# Tuning a nanobody against a peroxiredoxin, step by step

The target was a thioredoxin-dependent peroxiredoxin, an enzyme that reduces peroxides.

Target sequence: MSVAEGAPAPDFSLPASGGRQVSLTAMKGRPFVLYFYPKADTSGCTKEACDFQEALPALAATGLEVIGVSPDPMKPIEKFAEKYGLTFPLASDAEKQAAEAYGTWVEKSMYGRTYMGMERSTFLIDREGKVARIWRKVKVPGHAKAVMDAAKALG

Starting nanobody (VHH): QVQLQESGGGLVQAGGSLRLSCAASGIISKKNIMAWYRQTPGKQRERIAIIRSGGGTKYVDSVKGRFTISRDDAKNTMYLQMNSLIPEDTAVYYCNLFDFRGIDVTEFWGRGTQVTVSS

The site lay mainly on two helical stretches of the target, Ser43 to Glu54 and Glu82 to Tyr84, with loop residues Asp41, Thr42, Gly85 and Thr87 alongside. Numbering runs sequentially along each chain rather than following an antibody scheme. Every structure and binding effect described here was computed, not measured.

## Step 1: R52L+G54R+G56T

The predicted call on R52L+G54R+G56T was sharply reduced binding. In the binder's CDR2, Arg52 had rested on target Gln53 and hydrogen-bonded to the backbone of Tyr84 and Gly85, while neither glycine made steady contact. The variant could not be placed reliably, leaving the cause unclear, and the start remained the running best.

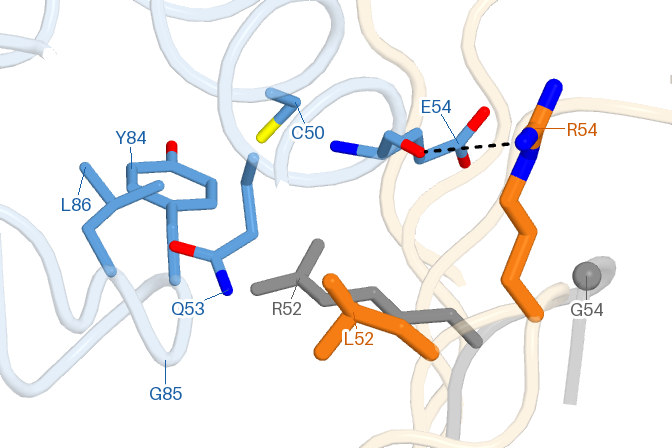
R52L and G54R near target Gln53, Glu54 and Tyr84, with old side chains gray, new ones orange and target residues blue. In every panel, a dashed line is a polar contact in that particular model; the description keeps to bonds found in a majority of the models.

## Step 2: I50V+F98D+V105Q

When I50V+F98D+V105Q was introduced, predicted binding was greatly weakened. Binder Ile50 had only grazed the target, but in CDR3, Phe98 had lain against target Lys83 and Tyr84, and Val105 against Thr46. Making both polar may have cost useful packing, though no dependable complex emerged to show it. The set was dropped.

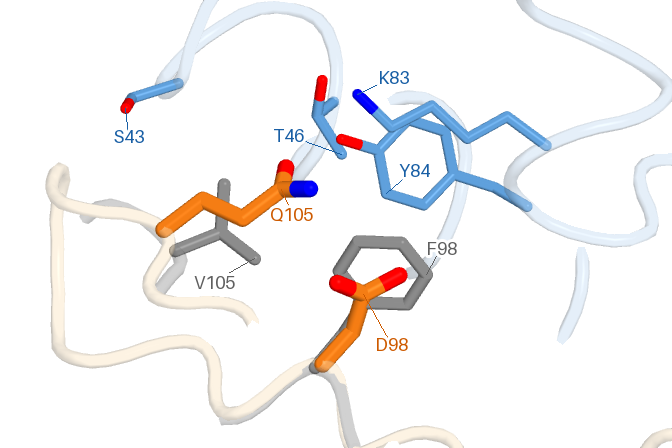
V105Q and F98D overlaid on the earlier pose, near target Thr46, Lys83 and Tyr84.

## Step 3: K31F

For K31F, the model expected binding to fall steeply. Lys31, in the binder's CDR1, had formed salt bridges with target Asp51 and Glu54, and the variant found no convincing position. An uncharged ring probably suited this charged patch poorly, so lysine stayed.

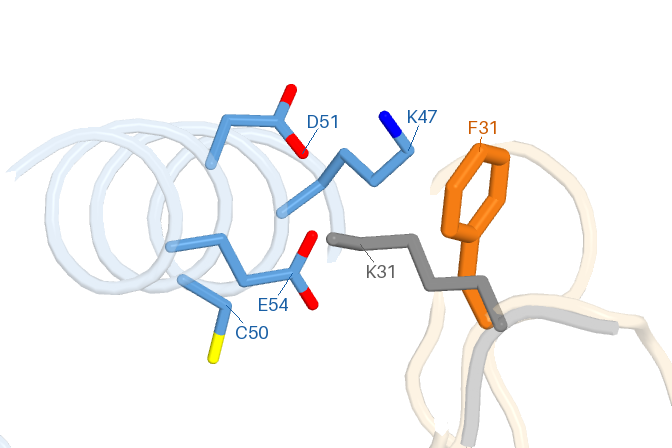
K31F overlaid on the earlier pose, near target Lys47, Asp51 and Glu54.

## Step 4: I50K+S53L+I103G

I50K+S53L+I103G was predicted to weaken affinity severely. Binder Ile50 had brushed target Tyr84 and Gly85, Ser53 had brushed Glu54, and Ile103 had leaned on Pro141. Burying a charge or losing that side chain could have hurt, but the variant's placement was too uncertain to say. None was kept.

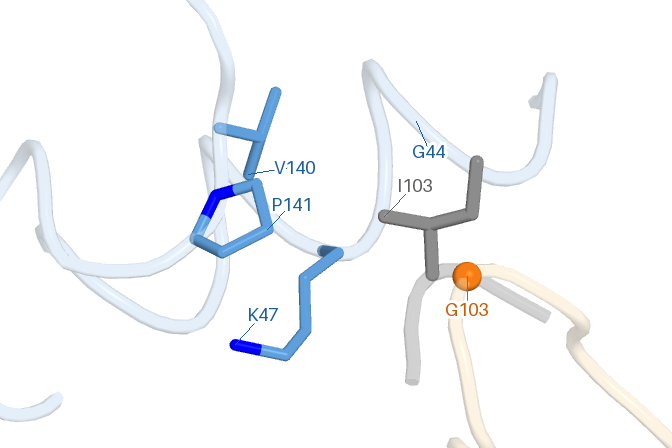
I103G overlaid on the earlier pose, near target Gly44, Val140 and Pro141.

## Step 5: K31D+K58N+V105M

With K31D+K58N+V105M on the binder, predicted affinity increased, giving a new running best. Binder Asp31 traded lysine's acidic partners for a salt bridge with target Lys47, although it sat close to the like-charged Asp51. Asn58 touched only lightly where lysine had pressed on Thr87, and Met105 met Tyr84 where valine had met Thr46.

Elsewhere, binder Ile103 gained a backbone hydrogen bond to Ser43 and contact with Val140, while framework Arg47 lost its salt bridge to Glu82 and Phe100 left Cys50. The charged patch apparently offered partners for either sign, but no single replacement could take the credit.

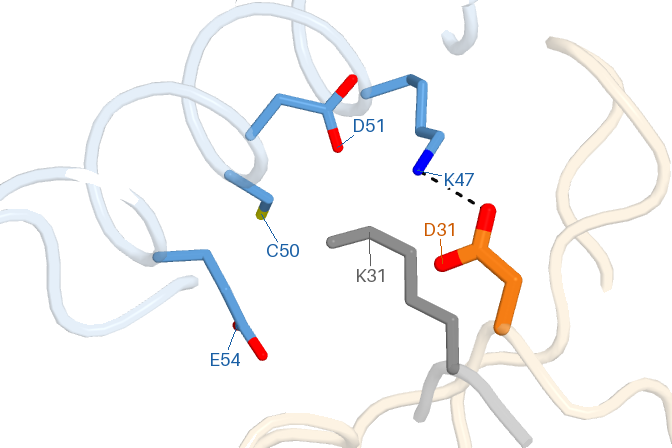
K31D beside target Lys47, Asp51 and Glu54.

## Step 6: R52L+F98I+I103D

Once R52L+F98I+I103D was introduced, the nanobody became a tighter binder in the model, and the set was carried forward. Binder Leu52 gave up arginine's hydrogen bonds but added target Cys50 to its contacts with Gln53 and Glu54. Ile98 kept Tyr84 and released Lys83, while Asp103 retained the backbone bond to Ser43 but left Gly44 and Val140.

Binder Ile50 also settled onto Tyr84, Gly55 bonded to Glu54, and Asp31 escaped the like charge of Asp51, although Met105 left Tyr84. Better nonpolar packing may explain the joint gain. R52L, seen in step 1, was evidently acceptable in this company.

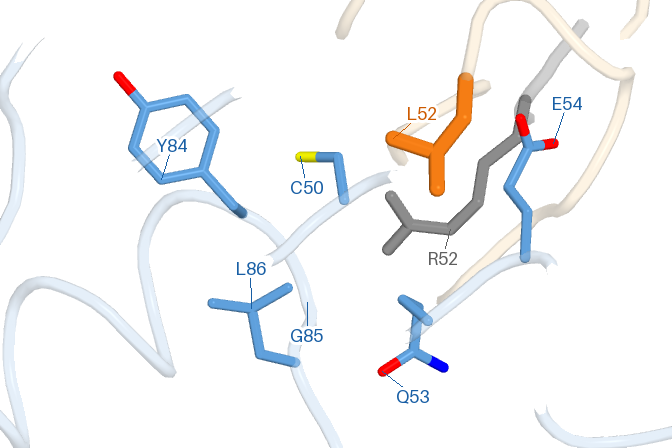
R52L beside target Cys50, Gln53 and Glu54.

## Step 7: G54M+F100D+D103Y

The prediction for G54M+F100D+D103Y was a large loss of binding. Binder Gly54 and Asp103 had made backbone hydrogen bonds to target Glu54 and Ser43, respectively, and Phe100 had covered Thr46 and Lys47. Stripping that nonpolar cover was one plausible cause, but no reliable complex was obtained. The running best stood.

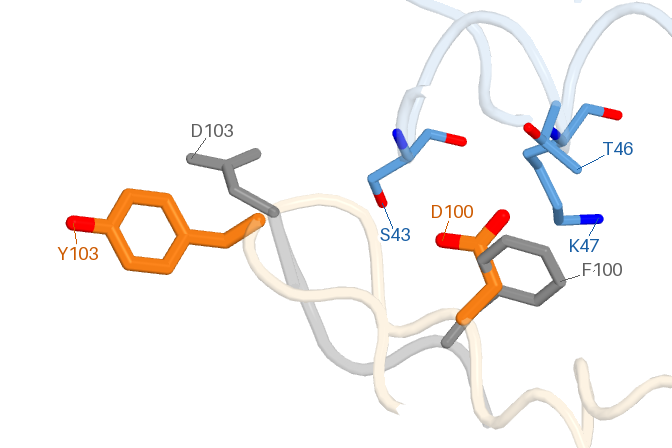
D103Y and F100D overlaid on the earlier pose, near target Ser43, Thr46 and Lys47.

## Step 8: G56T

When G56T went into the running best, predicted binding improved, and it was kept. Binder Gly56 had offered target Glu54 only a backbone hydrogen bond. Threonine preserved that, added a side-chain bond and nestled against the glutamate. A small hydroxyl donor suits a carboxylate, which probably explains the gain.

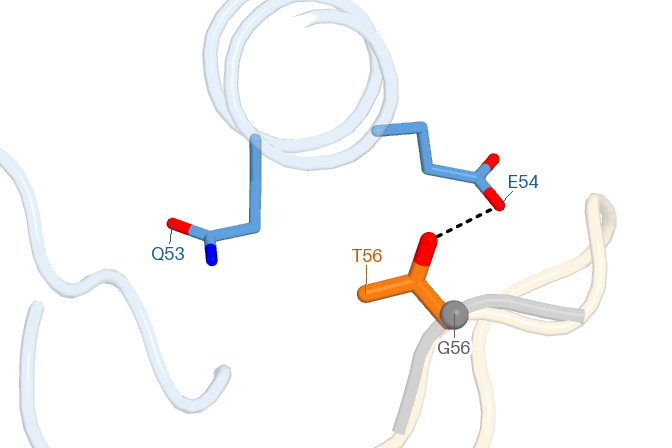
G56T beside target Gln53 and Glu54.

## Step 9: S53L+G55S+D103Y

For S53L+G55S+D103Y, the model expected binding to drop heavily. Binder Ser53 and Asp103 had been skimming target Glu54 and Ser43, respectively, while Gly55 bonded to Glu54 through its backbone. Glycine allows turns that other residues strain to make, so losing it may have distorted CDR2. With no trustworthy placement that remained a guess, and the set was discarded.

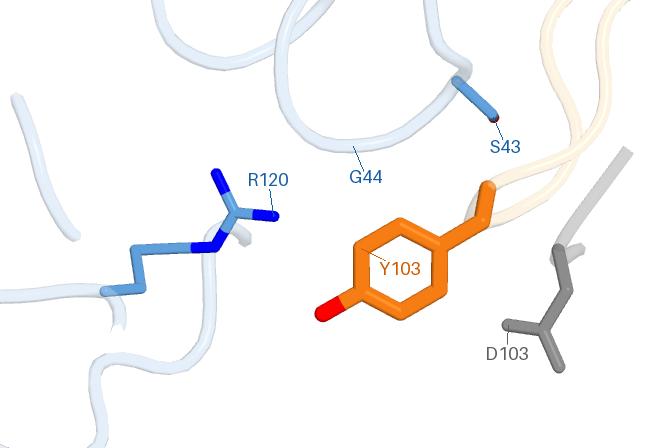
D103Y overlaid on the earlier pose, near target Ser43, Gly44 and Arg120.

## Step 10: S53Y

S53Y improved predicted affinity and joined the running best. Where binder Ser53 had scarcely reached target Glu54, tyrosine lay across Lys47, Cys50 and Glu54. It hydrogen-bonded to the Asp51 side chain and the backbone of Lys47 and Asp51, while its own backbone bonded to Glu54. A ring with a polar tip seemed well matched to this helix face, even though binder Thr56 lost its packing against Glu54.

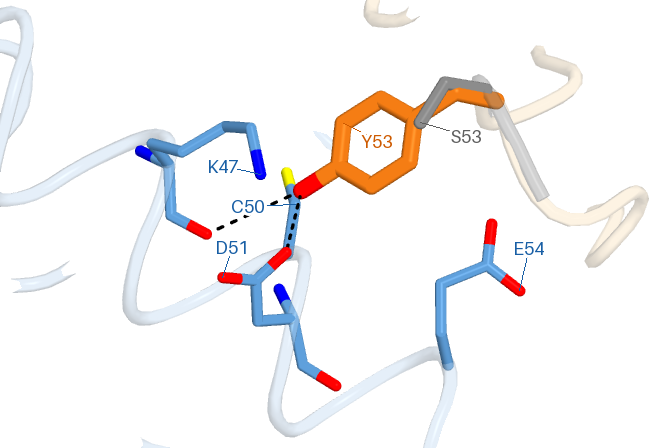
S53Y beside target Lys47, Cys50, Asp51 and Glu54.

## Step 11: Y53Q+N58Y+I98R

With Y53Q+N58Y+I98R, predicted affinity fell far below the running best, which was retained. The set removed binder Tyr53 from its network, enlarged Asn58 beside target Gly85, and put a charge where Ile98 had met Tyr84. Any of these could have mattered, and the model found no clear way to seat the variant.

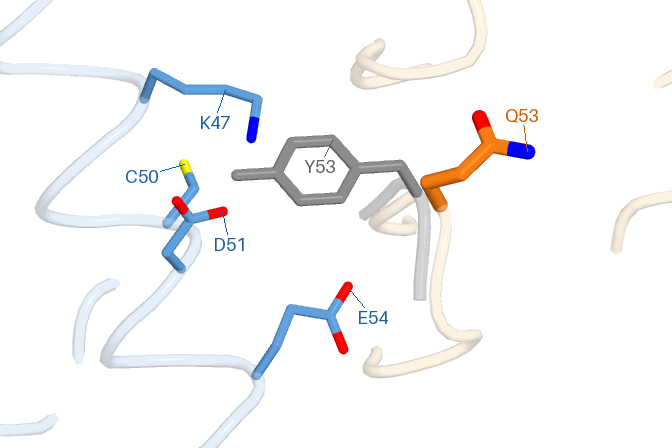
Y53Q overlaid on the earlier pose, near target Lys47, Cys50, Asp51 and Glu54.

## Step 12: Y53F

Once Y53F was introduced, the nanobody became a weaker binder by prediction, so tyrosine stayed. The ring still touched target Lys47 and Cys50, and the backbone bond to Glu54 survived. However, the bonds to Lys47 and Asp51 vanished, along with packing against Glu54 and binder Gly55's bond to it. Since only a hydroxyl had been removed, that group likely anchored the ring.

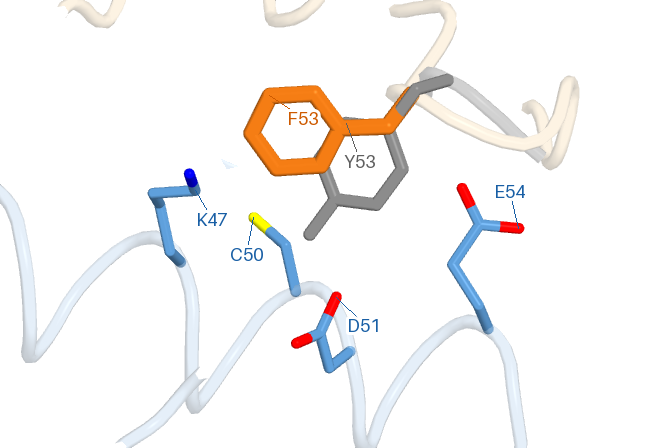
Y53F beside target Lys47, Cys50, Asp51 and Glu54.

## Step 13: F100L

The predicted call on F100L was no real change in binding, and it was not adopted. Binder Leu100 covered target Thr46 and Lys47 as phenylalanine had, suggesting that aromaticity was optional. Binder Gly102 gained a backbone bond to Ser43, while Ile33 lost Cys50, Tyr53 lost packing against Lys47, and framework Arg47 lost its bond to the Lys83 backbone.

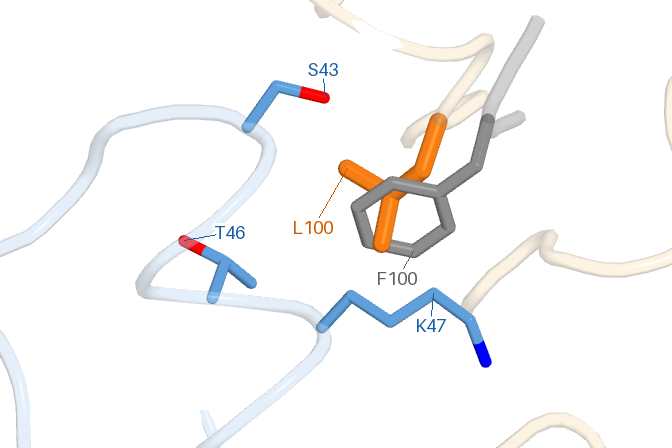
F100L beside target Ser43, Thr46 and Lys47.

## Step 14: L52M

When L52M was introduced, modelled binding was essentially unchanged. Binder Met52 met the same target residues, Cys50, Gln53 and Glu54, so either flexible nonpolar side chain apparently filled the space. Leucine remained in the running best.

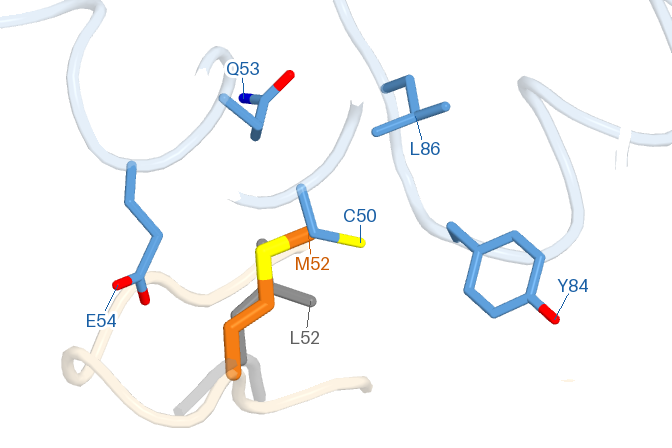
L52M beside target Cys50, Gln53 and Glu54.

## Step 15: M105V

For M105V, the model expected binding to fall sharply, and methionine was retained. By now binder Met105 spanned target Thr42, Ser43 and Thr46, whereas valine reached only Ser43. The starting residue was probably too short for the interface as it had developed.

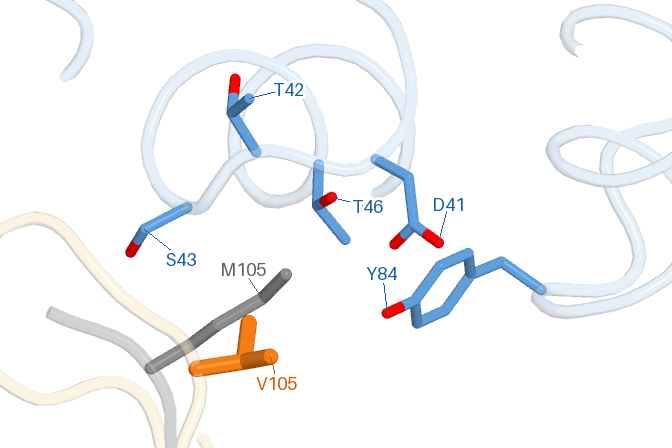
M105V beside target Thr42, Ser43 and Thr46.

## Step 16: I33L+L52I+F100Y

I33L+L52I+F100Y greatly weakened predicted affinity and was set aside. Binder Ile33 had sat against target Cys50 and Tyr84, Leu52 against Cys50, Gln53 and Glu54, and Phe100 against Thr46 and Lys47. The variant had no credible docked position, and the old contacts did not explain why such conservative replacements cost so much.

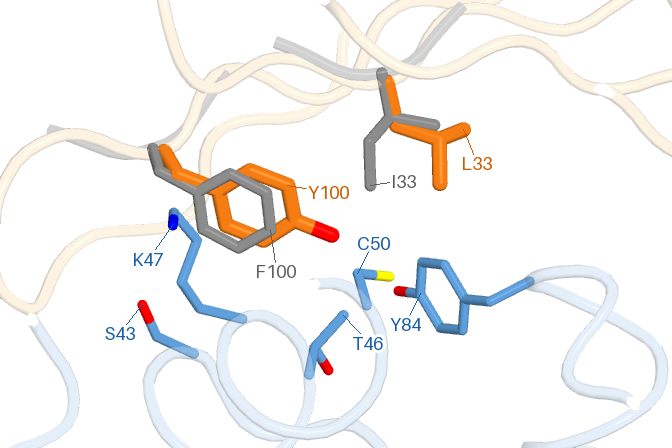
F100Y and I33L overlaid on the earlier pose, near target Thr46, Lys47, Cys50 and Tyr84.

## Step 17: L52N+N58S+E107S

With L52N+N58S+E107S, predicted affinity decreased, and the running best held. Binder Asn52 hydrogen-bonded to the target's Cys50 backbone but, of leucine's packing partners, kept only Glu54. Ser58 still met Gly85, and Ser107 lost glutamate's faint touch on Lys83.

Binder Thr56 regained packing against Glu54, but Tyr53 and Gly55 lost their backbone bonds to it, and Met105 left Thr42. Reduced nonpolar contact at position 52 was a plausible contributor, though it was not isolated.

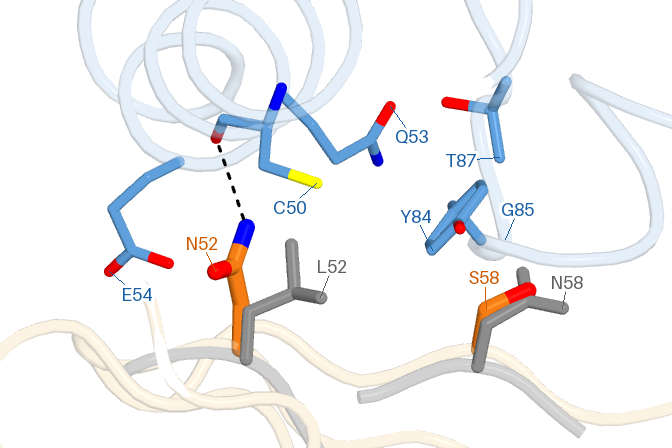
L52N and N58S near target Cys50, Gln53, Glu54 and Gly85.

## What this target wants from a binder

The overall best was the step 10 design, carrying K31D+R52L+S53Y+G56T+K58N+F98I+I103D+V105M. Its interface was modelled with confidence, and its predicted binding was far better than the start's.

Final sequence: QVQLQESGGGLVQAGGSLRLSCAASGIISKDNIMAWYRQTPGKQRERIAIILYGGTTNYVDSVKGRFTISRDDAKNTMYLQMNSLIPEDTAVYYCNLIDFRGDDMTEFWGRGTQVTVSS

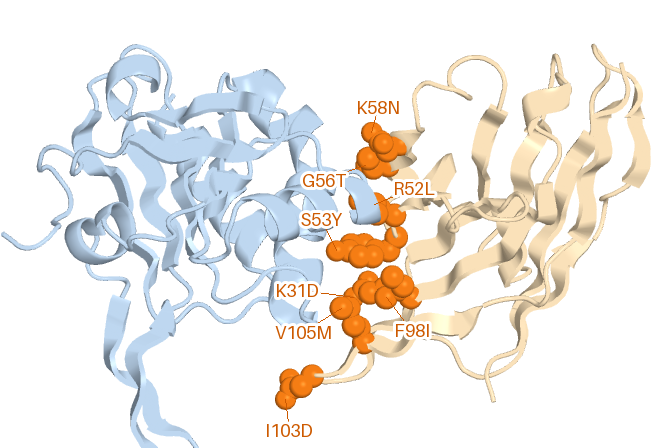
The final complex, with the target pale blue, the binder pale orange and side chains that differ from the start as orange spheres.

The predictions favored a CDR2 built around target Glu54, with backbone hydrogen bonds from binder positions 53 to 55 and a threonine side chain at 56. Position 53 did best with tyrosine, supplying both a ring and a hydroxyl toward target Lys47 and Asp51. Binder Asp31 paired with Lys47 nearby.

Nonpolar packing carried much of the rest: leucine or methionine at binder position 52 against target Cys50, isoleucines at 33, 50 and 98 against Tyr84, phenylalanine or leucine at 100 over Thr46 and Lys47, and a long methionine at 105 across Thr42, Ser43 and Thr46. Backbone bonds from the binder's CDR3 to Ser43, and from its framework Arg47 to the Glu82 and Lys83 backbone, held the edges.

The predictions argued most directly against phenylalanine at binder positions 31 or 53 and against shortening Met105. Charges at 98 or 100 and replacements of Gly54 or Gly55 also deserve caution, although they appeared only within poorly performing combinations.